The target is the RCK N-terminal domain-containing protein from [Bacteroides] pectinophilus ATCC 43243.

Target sequence: MKSVLLIGLGRFGRHIAKKLNEMDHQVMAVDSDEERVNDVISYVTNAQIGDSTNEQFLSSLGIRNFDTCIVAIGDDFQSSLETASLLKELGAKR

Starting binder sequence: PKYDISIIVFLPSGDKLNIIAYADNGDLVGDLPAEDVEEFIQERVKDDEIKDIIRAAVEAFKESLQ

Modelled complex:
């Protein structure tokens, strides 16, 4: 059983969340769209509404507490790159 | 504690999805064709449960292309 941070709940992200739930992993799901978050809340461990390109928000999730993080932002490549860069920075701190 | 960060990026332009996984040292693992991901998983990822998580993400990506 692993702890997974899943960022992005579009079509792909929702599919990943469903598969991870079937594998009995703990999933924290994140998307800036409240409706997307509400759609997955019944089959993820926890869900948060927020902007993954905001460093303070990502830091509040406790990035280092997760075994792995998945970024599934498929409709905004720049946001996916910003999110990836922040995750690397927060995970690598000291 | 050891930290693993995995990143999966999907381009909205209709380009194929790029699967990017960070190792526990924060290194970015490059863009891989979906058919090469299994070899990458076997070479770079040690934890069997993390391998399965990556496989599930790849499978979800393949299904979304249909």
């Amino acid at each position: 059983m692993k702890s997974v941070l899943l960022i992005g709940l579009g079509r792909f992200g929702r599919h990943i969340a469903k598969k991870l739930n079937e594998m009995d992993h703990q999933v924290m799901a994140v998307d800036s769209d409240e409706e997307r978050v509400n759609d997955v809340i019944s089959y993820v461990t926890n869900a948060q509404i927020g902007d993954s390109t905001n460093e303070q928000f990502l830091s509040s999730l406790g990035i280092r507490n997760f075994d792995t993080c998945i970024v599934a932002i498929g409709d905004d490549f720049q946001s996916s790159l910003e999110t990836a860069s922040l995750l690397k920075e927060l995970g690598a701190k000291r | 504690p050891k930290y693993d960060i995995s990143i999966i990026v999907f381009l909205p332009s209709g380009d194929k999805l790029n699967i990017i996984a960070y190792a526990d040292n924060g290194d970015l693992v490059g863009d891989l064709p979906a058919e090469d991901v299994e070899e990458f998983i076997q070479e770079r990822v040690k934890d069997d449960e993390i391998k399965d998580i990556i496989r599930a993400a790849v499978e979800a990506f393949k299904e979304s292309l249909q």

All structures here are computed, and the effects on binding are estimates drawn from them that no experiment has tested.

What does D4N, in a loop near the binder's N-terminus, do to the starting design? The swap is predicted to be neutral. Asp4 has no steady contact with the target, and the uncharged Asn4 only grazes target Ile73, Gly74, Asp75 and Phe77. Although binder Phe10 picks up target Ala84, the starting design remains the running best.

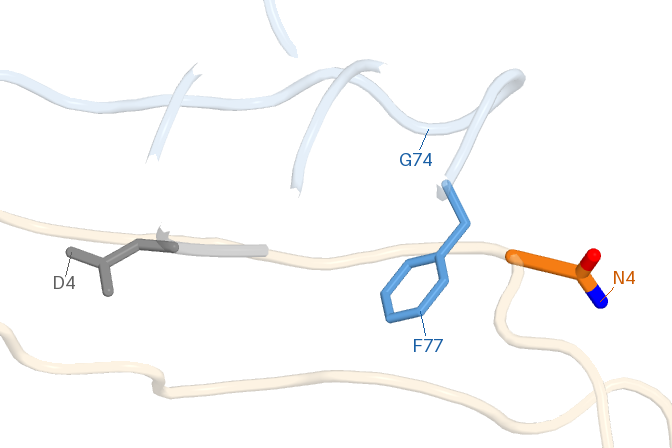
D4N near target Gly74 and Phe77, with the old binder laid onto the new pose, the old side chain gray, the new one orange and target residues blue. Here and below, any dashes link polar atoms that lie close in one sampled model; some don't hold up in repeat predictions, and the text doesn't count them.

What about I50V, which trims one carbon from a side chain in the binder's second helix? This too is predicted to be neutral, and Ile50 stays. Isoleucine rests against target Lys2, Asp67 and Thr68, whereas valine reaches only Lys2. New contacts farther along the helix, including a hydrogen bond from binder Ser64 to target His15, may offset the loss.

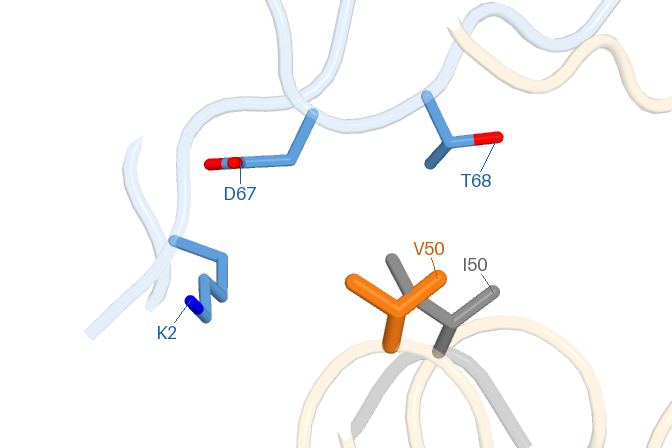
I50V beside target Lys2, Asp67 and Thr68.

How does the same trim fare in a binder loop, as I5V? Predicted binding is about unchanged, so the swap is set aside. Val5 meets target Phe12 where Ile5 has no steady partner, and binder Ser64 hydrogen-bonds to target His15. Added contacts do not always bring a predicted gain.

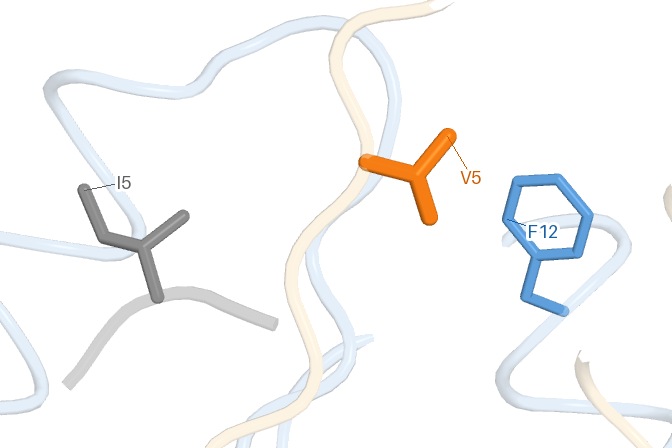
I5V beside target Phe12, with the old binder laid onto the new pose.

What happens when P1R/I7L/F10M/L32F arrive together? The result is a better predicted binder and becomes the running best. In the binder's first strand, Met10 replaces a phenylalanine that has no steady contact. It makes backbone hydrogen bonds with target Thr68 and Cys69 and lies against target Leu87 and Lys88, bridging a strand and a helix.

Binder Leu7 touches the target only lightly, as Ile7 does, and positions 1 and 32 have no lasting contact before or after. Position 10 shows the clearest change, but this trial cannot assign the gain to any one swap.

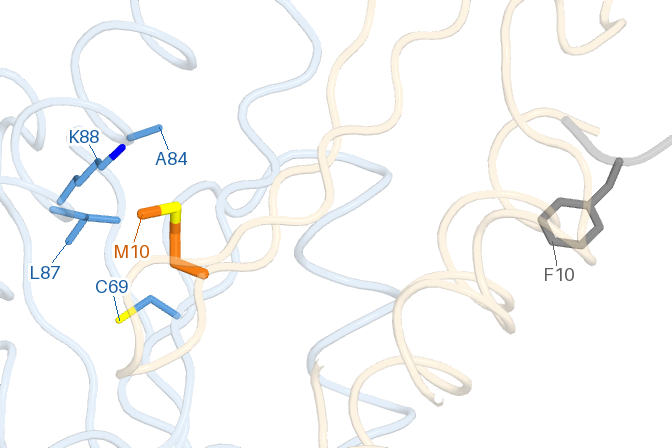
F10M among target Cys69, Ala84, Leu87 and Lys88, with the old binder laid onto the new pose.

Does shortening an acid in the binder's second helix, E59D, matter? It is predicted to be neutral and is not kept. Both side chains carry a negative charge and merely brush target Lys19, so little changes locally.

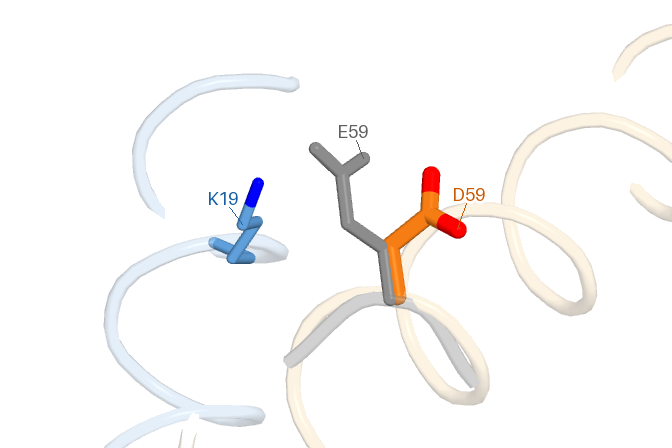
E59D beside target Lys19.

Where does I5R/M10A/L11M/A60K take the design? It gives a far poorer predicted binder and is discarded. The variant cannot be placed on the target with confidence, so only the old contacts offer clues. Binder Ile5 lies against target Phe12, Met10 against target Leu87 and Lys88, and Ala60 against target His15, Ile16 and Lys19, while Leu11 skims target Thr68. Putting long, charged side chains at two packed sites while shrinking a third could plausibly disrupt the fit, but no single swap can be blamed.

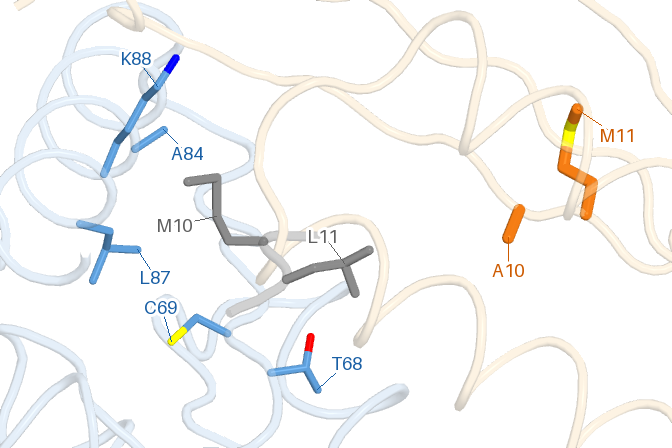
M10A/L11M with target Thr68, Cys69, Ala84, Leu87 and Lys88, the variant laid onto the earlier design's pose.

What would you expect of Q42K, in the binder's first helix? It is predicted to be beneficial and joins the running best. Neither glutamine nor lysine holds a steady contact with the target. The swap adds a positive charge, but the contacts do not explain the gain.

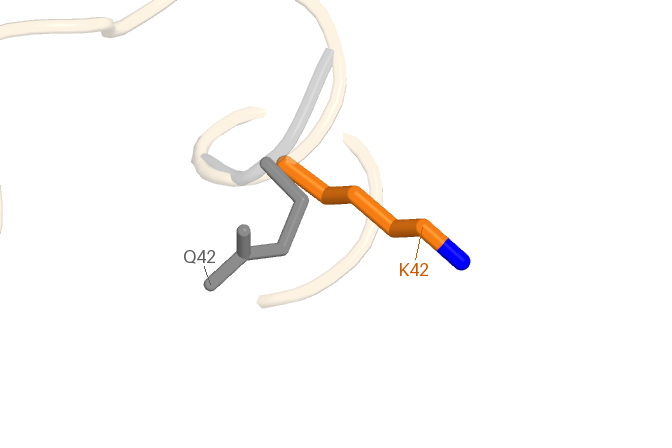
Q42K, with no target residue close enough to be drawn.

How does an aromatic ring in the binder's loop, I5Y, compare? This variant is a poorer predicted binder, so Ile5 stays. Tyrosine meets the same target residues as isoleucine, Phe12 and Gly74, but binder Leu7 loses touch with target Ala72. The larger ring may nudge the neighboring strand out of place.

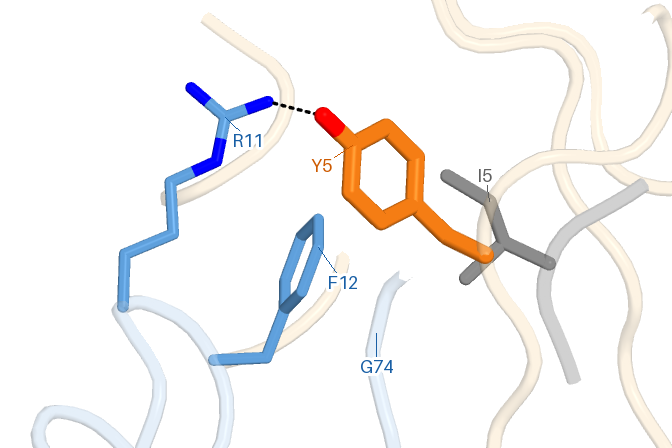
I5Y near target Arg11, Phe12 and Gly74.

And what of E63D, which shortens another acid in the binder's second helix? The swap is predicted to be deleterious and is dropped. Glu63 leans on and hydrogen-bonds to target His15, and forms a salt bridge with target Lys19. Asp63 only grazes His15, and binder Ala60 also loses target Lys19. Since the charge is the same, the likely difference is reach.

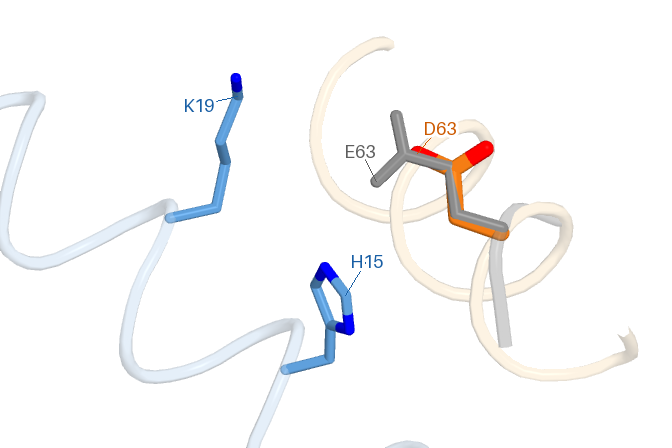
E63D beside target His15 and Lys19.

What follows from M10F, which returns the starting residue to the binder's first strand? It makes a far better predicted binder and the new running best. The pose shifts: Met10 sits by target Thr68, Cys69, Leu87 and Lys88, but Phe10 settles against target Phe12 and Ile70 and pairs its backbone with target Val71. Binder Ile5 leaves target Phe12 and Gly74 for a backbone hydrogen bond to target Thr68, while binder Ser6 bonds to both Thr68 and Cys69.

The strand thus lines up differently along the target, with an aromatic ring in a hydrophobic patch that seems to suit it. Phe10 has no steady contact in the starting design, so its value probably depends on the other swaps carried forward.

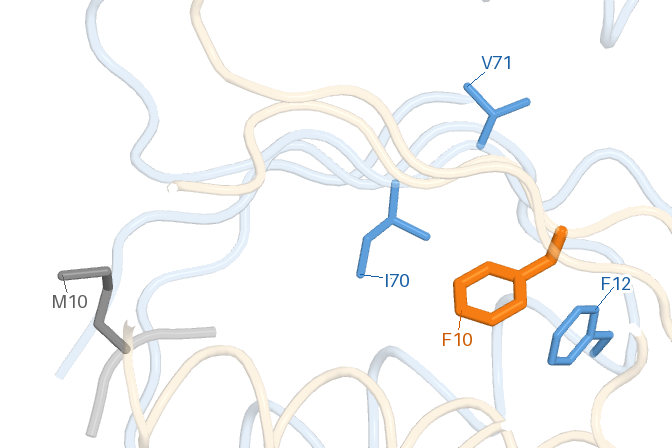
M10F with target Phe12, Ile70 and Val71, the old binder laid onto the new pose.

What does a charge at the next binder position, L11D, do? It is predicted to be neutral, and Leu11 is retained. Either side chain lies against target Phe77, though the variant loses the contact between binder Pro12 and target Gly74. This position apparently does not require a hydrophobic residue.

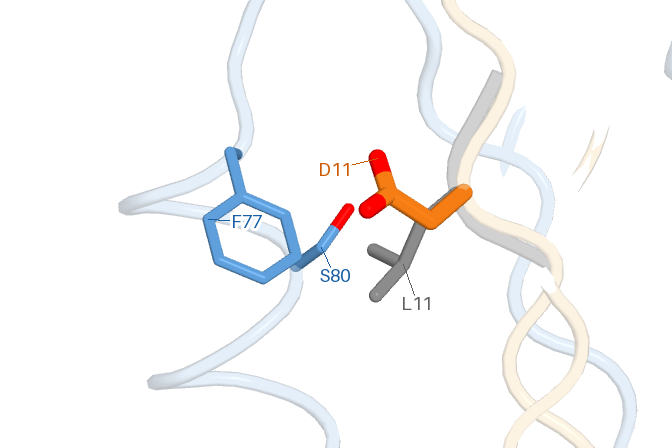
L11D near target Phe77 and Ser80.

How about the combination R1M/S6G/L7V/K42E? It is an equivalent predicted binder, leaving the running best unchanged. Binder Gly6 loses serine's bond to target Thr68 but keeps the backbone pairing with target Cys69, which needs no side chain. Binder Val7 gives up Cys69 yet still meets target Ala84, Leu87 and Lys88. Positions 1 and 42 remain without steady partners, and tolerance of Glu42 here cautions against explaining the Q42K gain by charge alone.

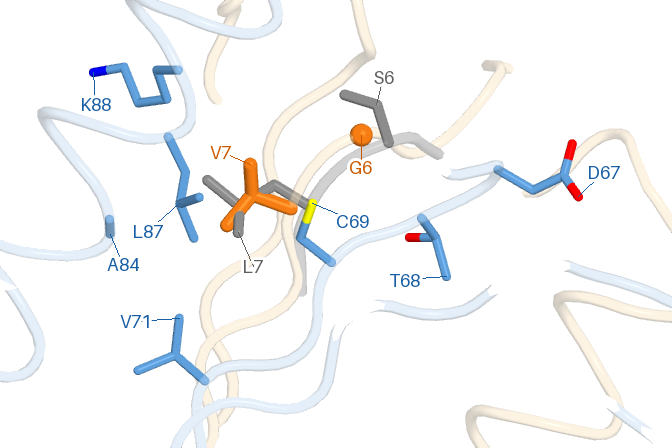
S6G/L7V with target Asp67, Thr68, Cys69, Val71, Ala84, Leu87 and Lys88.

What if the binder's second helix receives E49D/I50K/A60V/F61L? The set is predicted to be deleterious and is left behind. Asp49 keeps target Lys2 but loses glutamate's contacts with target Met1 and His25. Lys50 trades isoleucine's packing against target Lys2 and Thr68 for hydrogen bonds to target Asp67 and Thr68. Val60 loses target Ile16 as Leu61 gains it, and binder Phe10 and Leu17 both leave target Phe12. That rearranged hydrophobic cluster may be the cost, though the swaps cannot be judged separately.

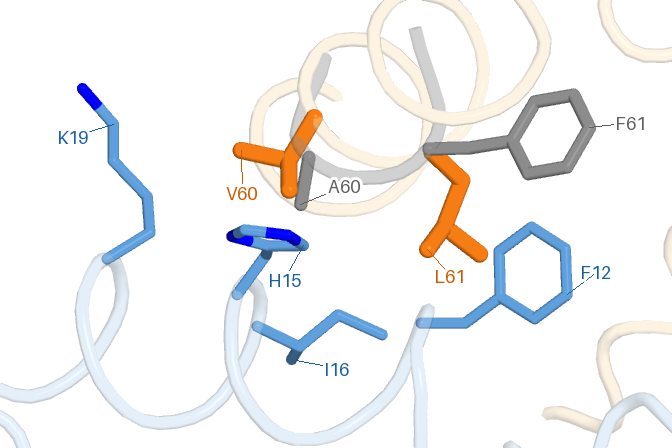
A60V/F61L beside target Phe12, His15, Ile16 and Lys19.

What does a lone charge reversal in that helix, E49K, bring? It is predicted to be neutral and is not adopted. Lys49 loses the contact and hydrogen bond that Glu49 makes with target Met1, but still rests against target Lys2 and His25. The side chain's length may matter more here than its charge.

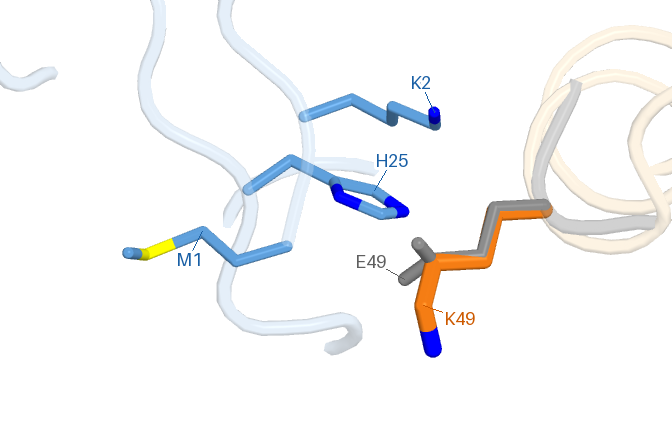
E49K near target Met1, Lys2 and His25.

How does the binder's first strand respond to L7A? Predicted binding stays about level, and Leu7 remains. Leucine touches target Cys69, Ala84, Leu87 and Lys88, while alanine reaches only Leu87, and binder Ser6 loses its bond to target Thr68. Binder Val9 picks up target Ala84, which may help compensate.

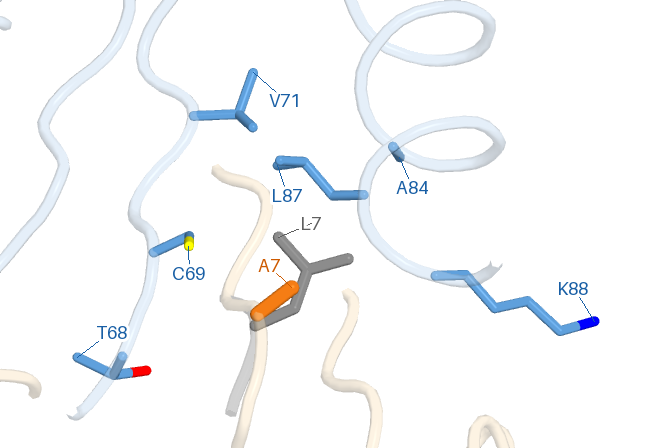
L7A among target Thr68, Cys69, Val71, Ala84, Leu87 and Lys88.

What comes of L7M/I50V/F61Y/E63Y, spread over the binder's first strand and second helix? It yields a poorer predicted binder, and the running best stands. Binder Met7 and Tyr61 keep their predecessors' partners. Val50 loses target Thr68 and only skims target Lys2, while Tyr63 lies against target His15 in place of glutamate's salt bridge to target Lys19. Losing that bridge is a plausible cause, given E63D, but it is not isolated here.

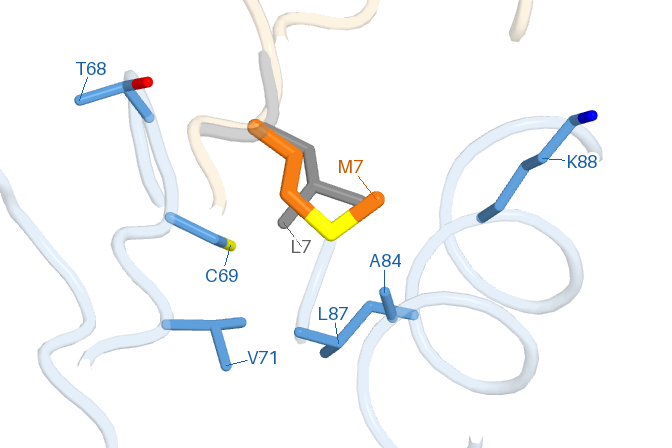
L7M among target Thr68, Cys69, Val71, Ala84, Leu87 and Lys88.

Which way does S6Y/E49V/A56Y/E63L go, on the same strand and helix? It is predicted to be deleterious and is not carried forward. Binder Tyr6 keeps serine's backbone bonds, adds a hydrogen bond to the backbone of target Ile63, and touches target Cys69 and Gly91. Binder Tyr56 meets target Lys19 and Met23, as alanine does. However, binder Val49 loses target Met1 and His25, and binder Leu63 touches target His15 but cannot form the salt bridge to Lys19. These losses may outweigh the additions.

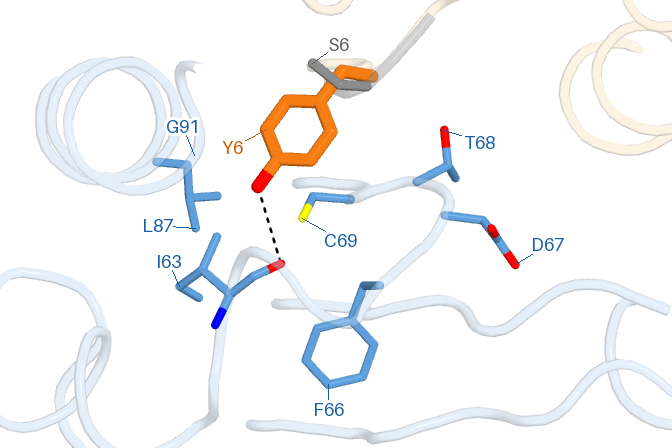
S6Y with target Ile63, Phe66, Asp67, Thr68, Cys69, Leu87 and Gly91.

What is your guess for F10L/L11N/A57E/A60G? This design is a poorer predicted binder and is set aside. On the binder's strand, Leu10 and Asn11 preserve the old contacts, with Leu10 adding target Ala72. On its helix, Glu57 brings a charge against target Ile16 and Ile70, where alanine meets just Ile16, and Gly60 reduces alanine's close fit against the target helix to glancing contacts. A charge among hydrophobic residues and a flexible glycine in a helix are both plausible costs, though neither is tested alone.

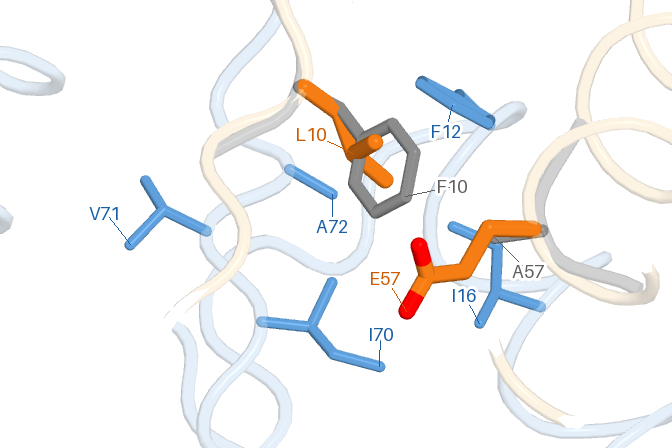
F10L/A57E with target Phe12, Ile16, Ile70, Val71 and Ala72.

What does E59Y, an aromatic in place of an acid on the binder's second helix, do? It is predicted to be strongly deleterious, so Glu59 stays. In this pose glutamate rests against target Lys19, whereas tyrosine finds no steady partner. Binder Glu63 also loses its salt bridge to Lys19, Ser64 its packing against target Arg11, and Ile5 its bond to target Thr68. Since E59D is predicted to be neutral, albeit in an earlier pose, a negative charge near Lys19 may be what counts.

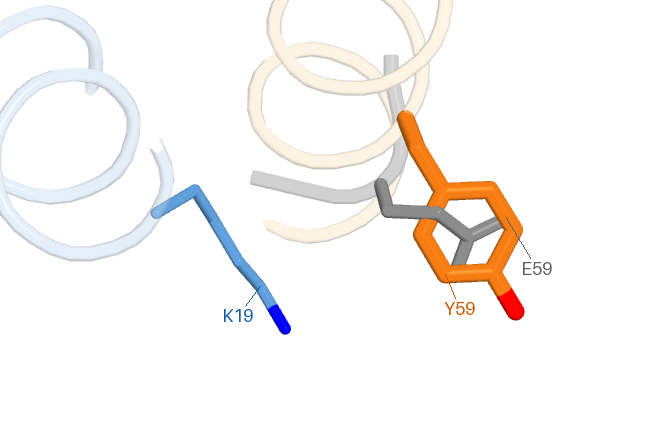
E59Y beside target Lys19.

The overall best is the design reached with M10F, a far better predicted binder than the start, with a confidently modeled interface. Because position 10 returns to phenylalanine, its net swaps are P1R/I7L/L32F/Q42K.

Final binder sequence: RKYDISLIVFLPSGDKLNIIAYADNGDLVGDFPAEDVEEFIKERVKDDEIKDIIRAAVEAFKESLQ

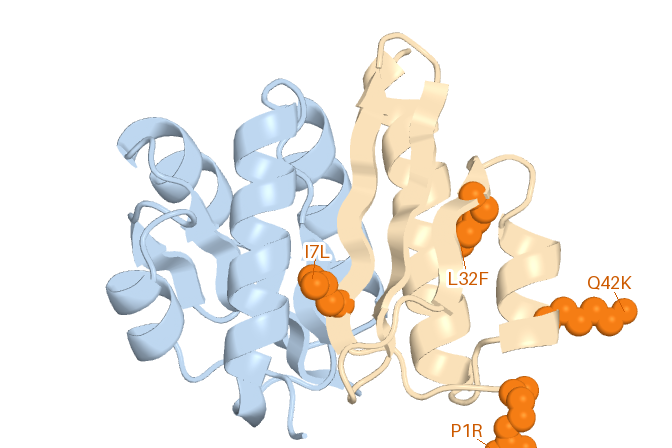
The whole final complex, with the target pale blue, the binder pale orange and the side chains that differ from the start as orange spheres.

So what does this target want from a binder? The predictions favor a strand and a helix working together. The backbone of binder residues 5 to 10 hydrogen-bonds along target Thr68, Cys69 and Val71. At binder position 10, phenylalanine is strongly favored over methionine and sits against target Phe12 and Ile70. Binder positions 7 and 11 are more forgiving, accepting a smaller side chain and an acid, respectively.

Along the binder's helix, the predictions favor acids near target Lys19, at position 59 and, with glutamate's full reach, at 63. The best design also places small alanines at 56, 57 and 60 against the target helix, Phe61 against target Phe12, and Ile50 and Ile53 beside target Lys2, which forms a salt bridge with binder Asp47. Support for these rests mostly on modeled contacts and combined swaps. Binder position 49 accepts a long side chain of either charge.

The predictions argue against tyrosine at binder position 59, shortening Glu63 and, in the earlier pose, tyrosine at position 5. Less certainly, they disfavor removing the charge at 63 or replacing the alanines at 57 and 60 with charged, larger or more flexible residues.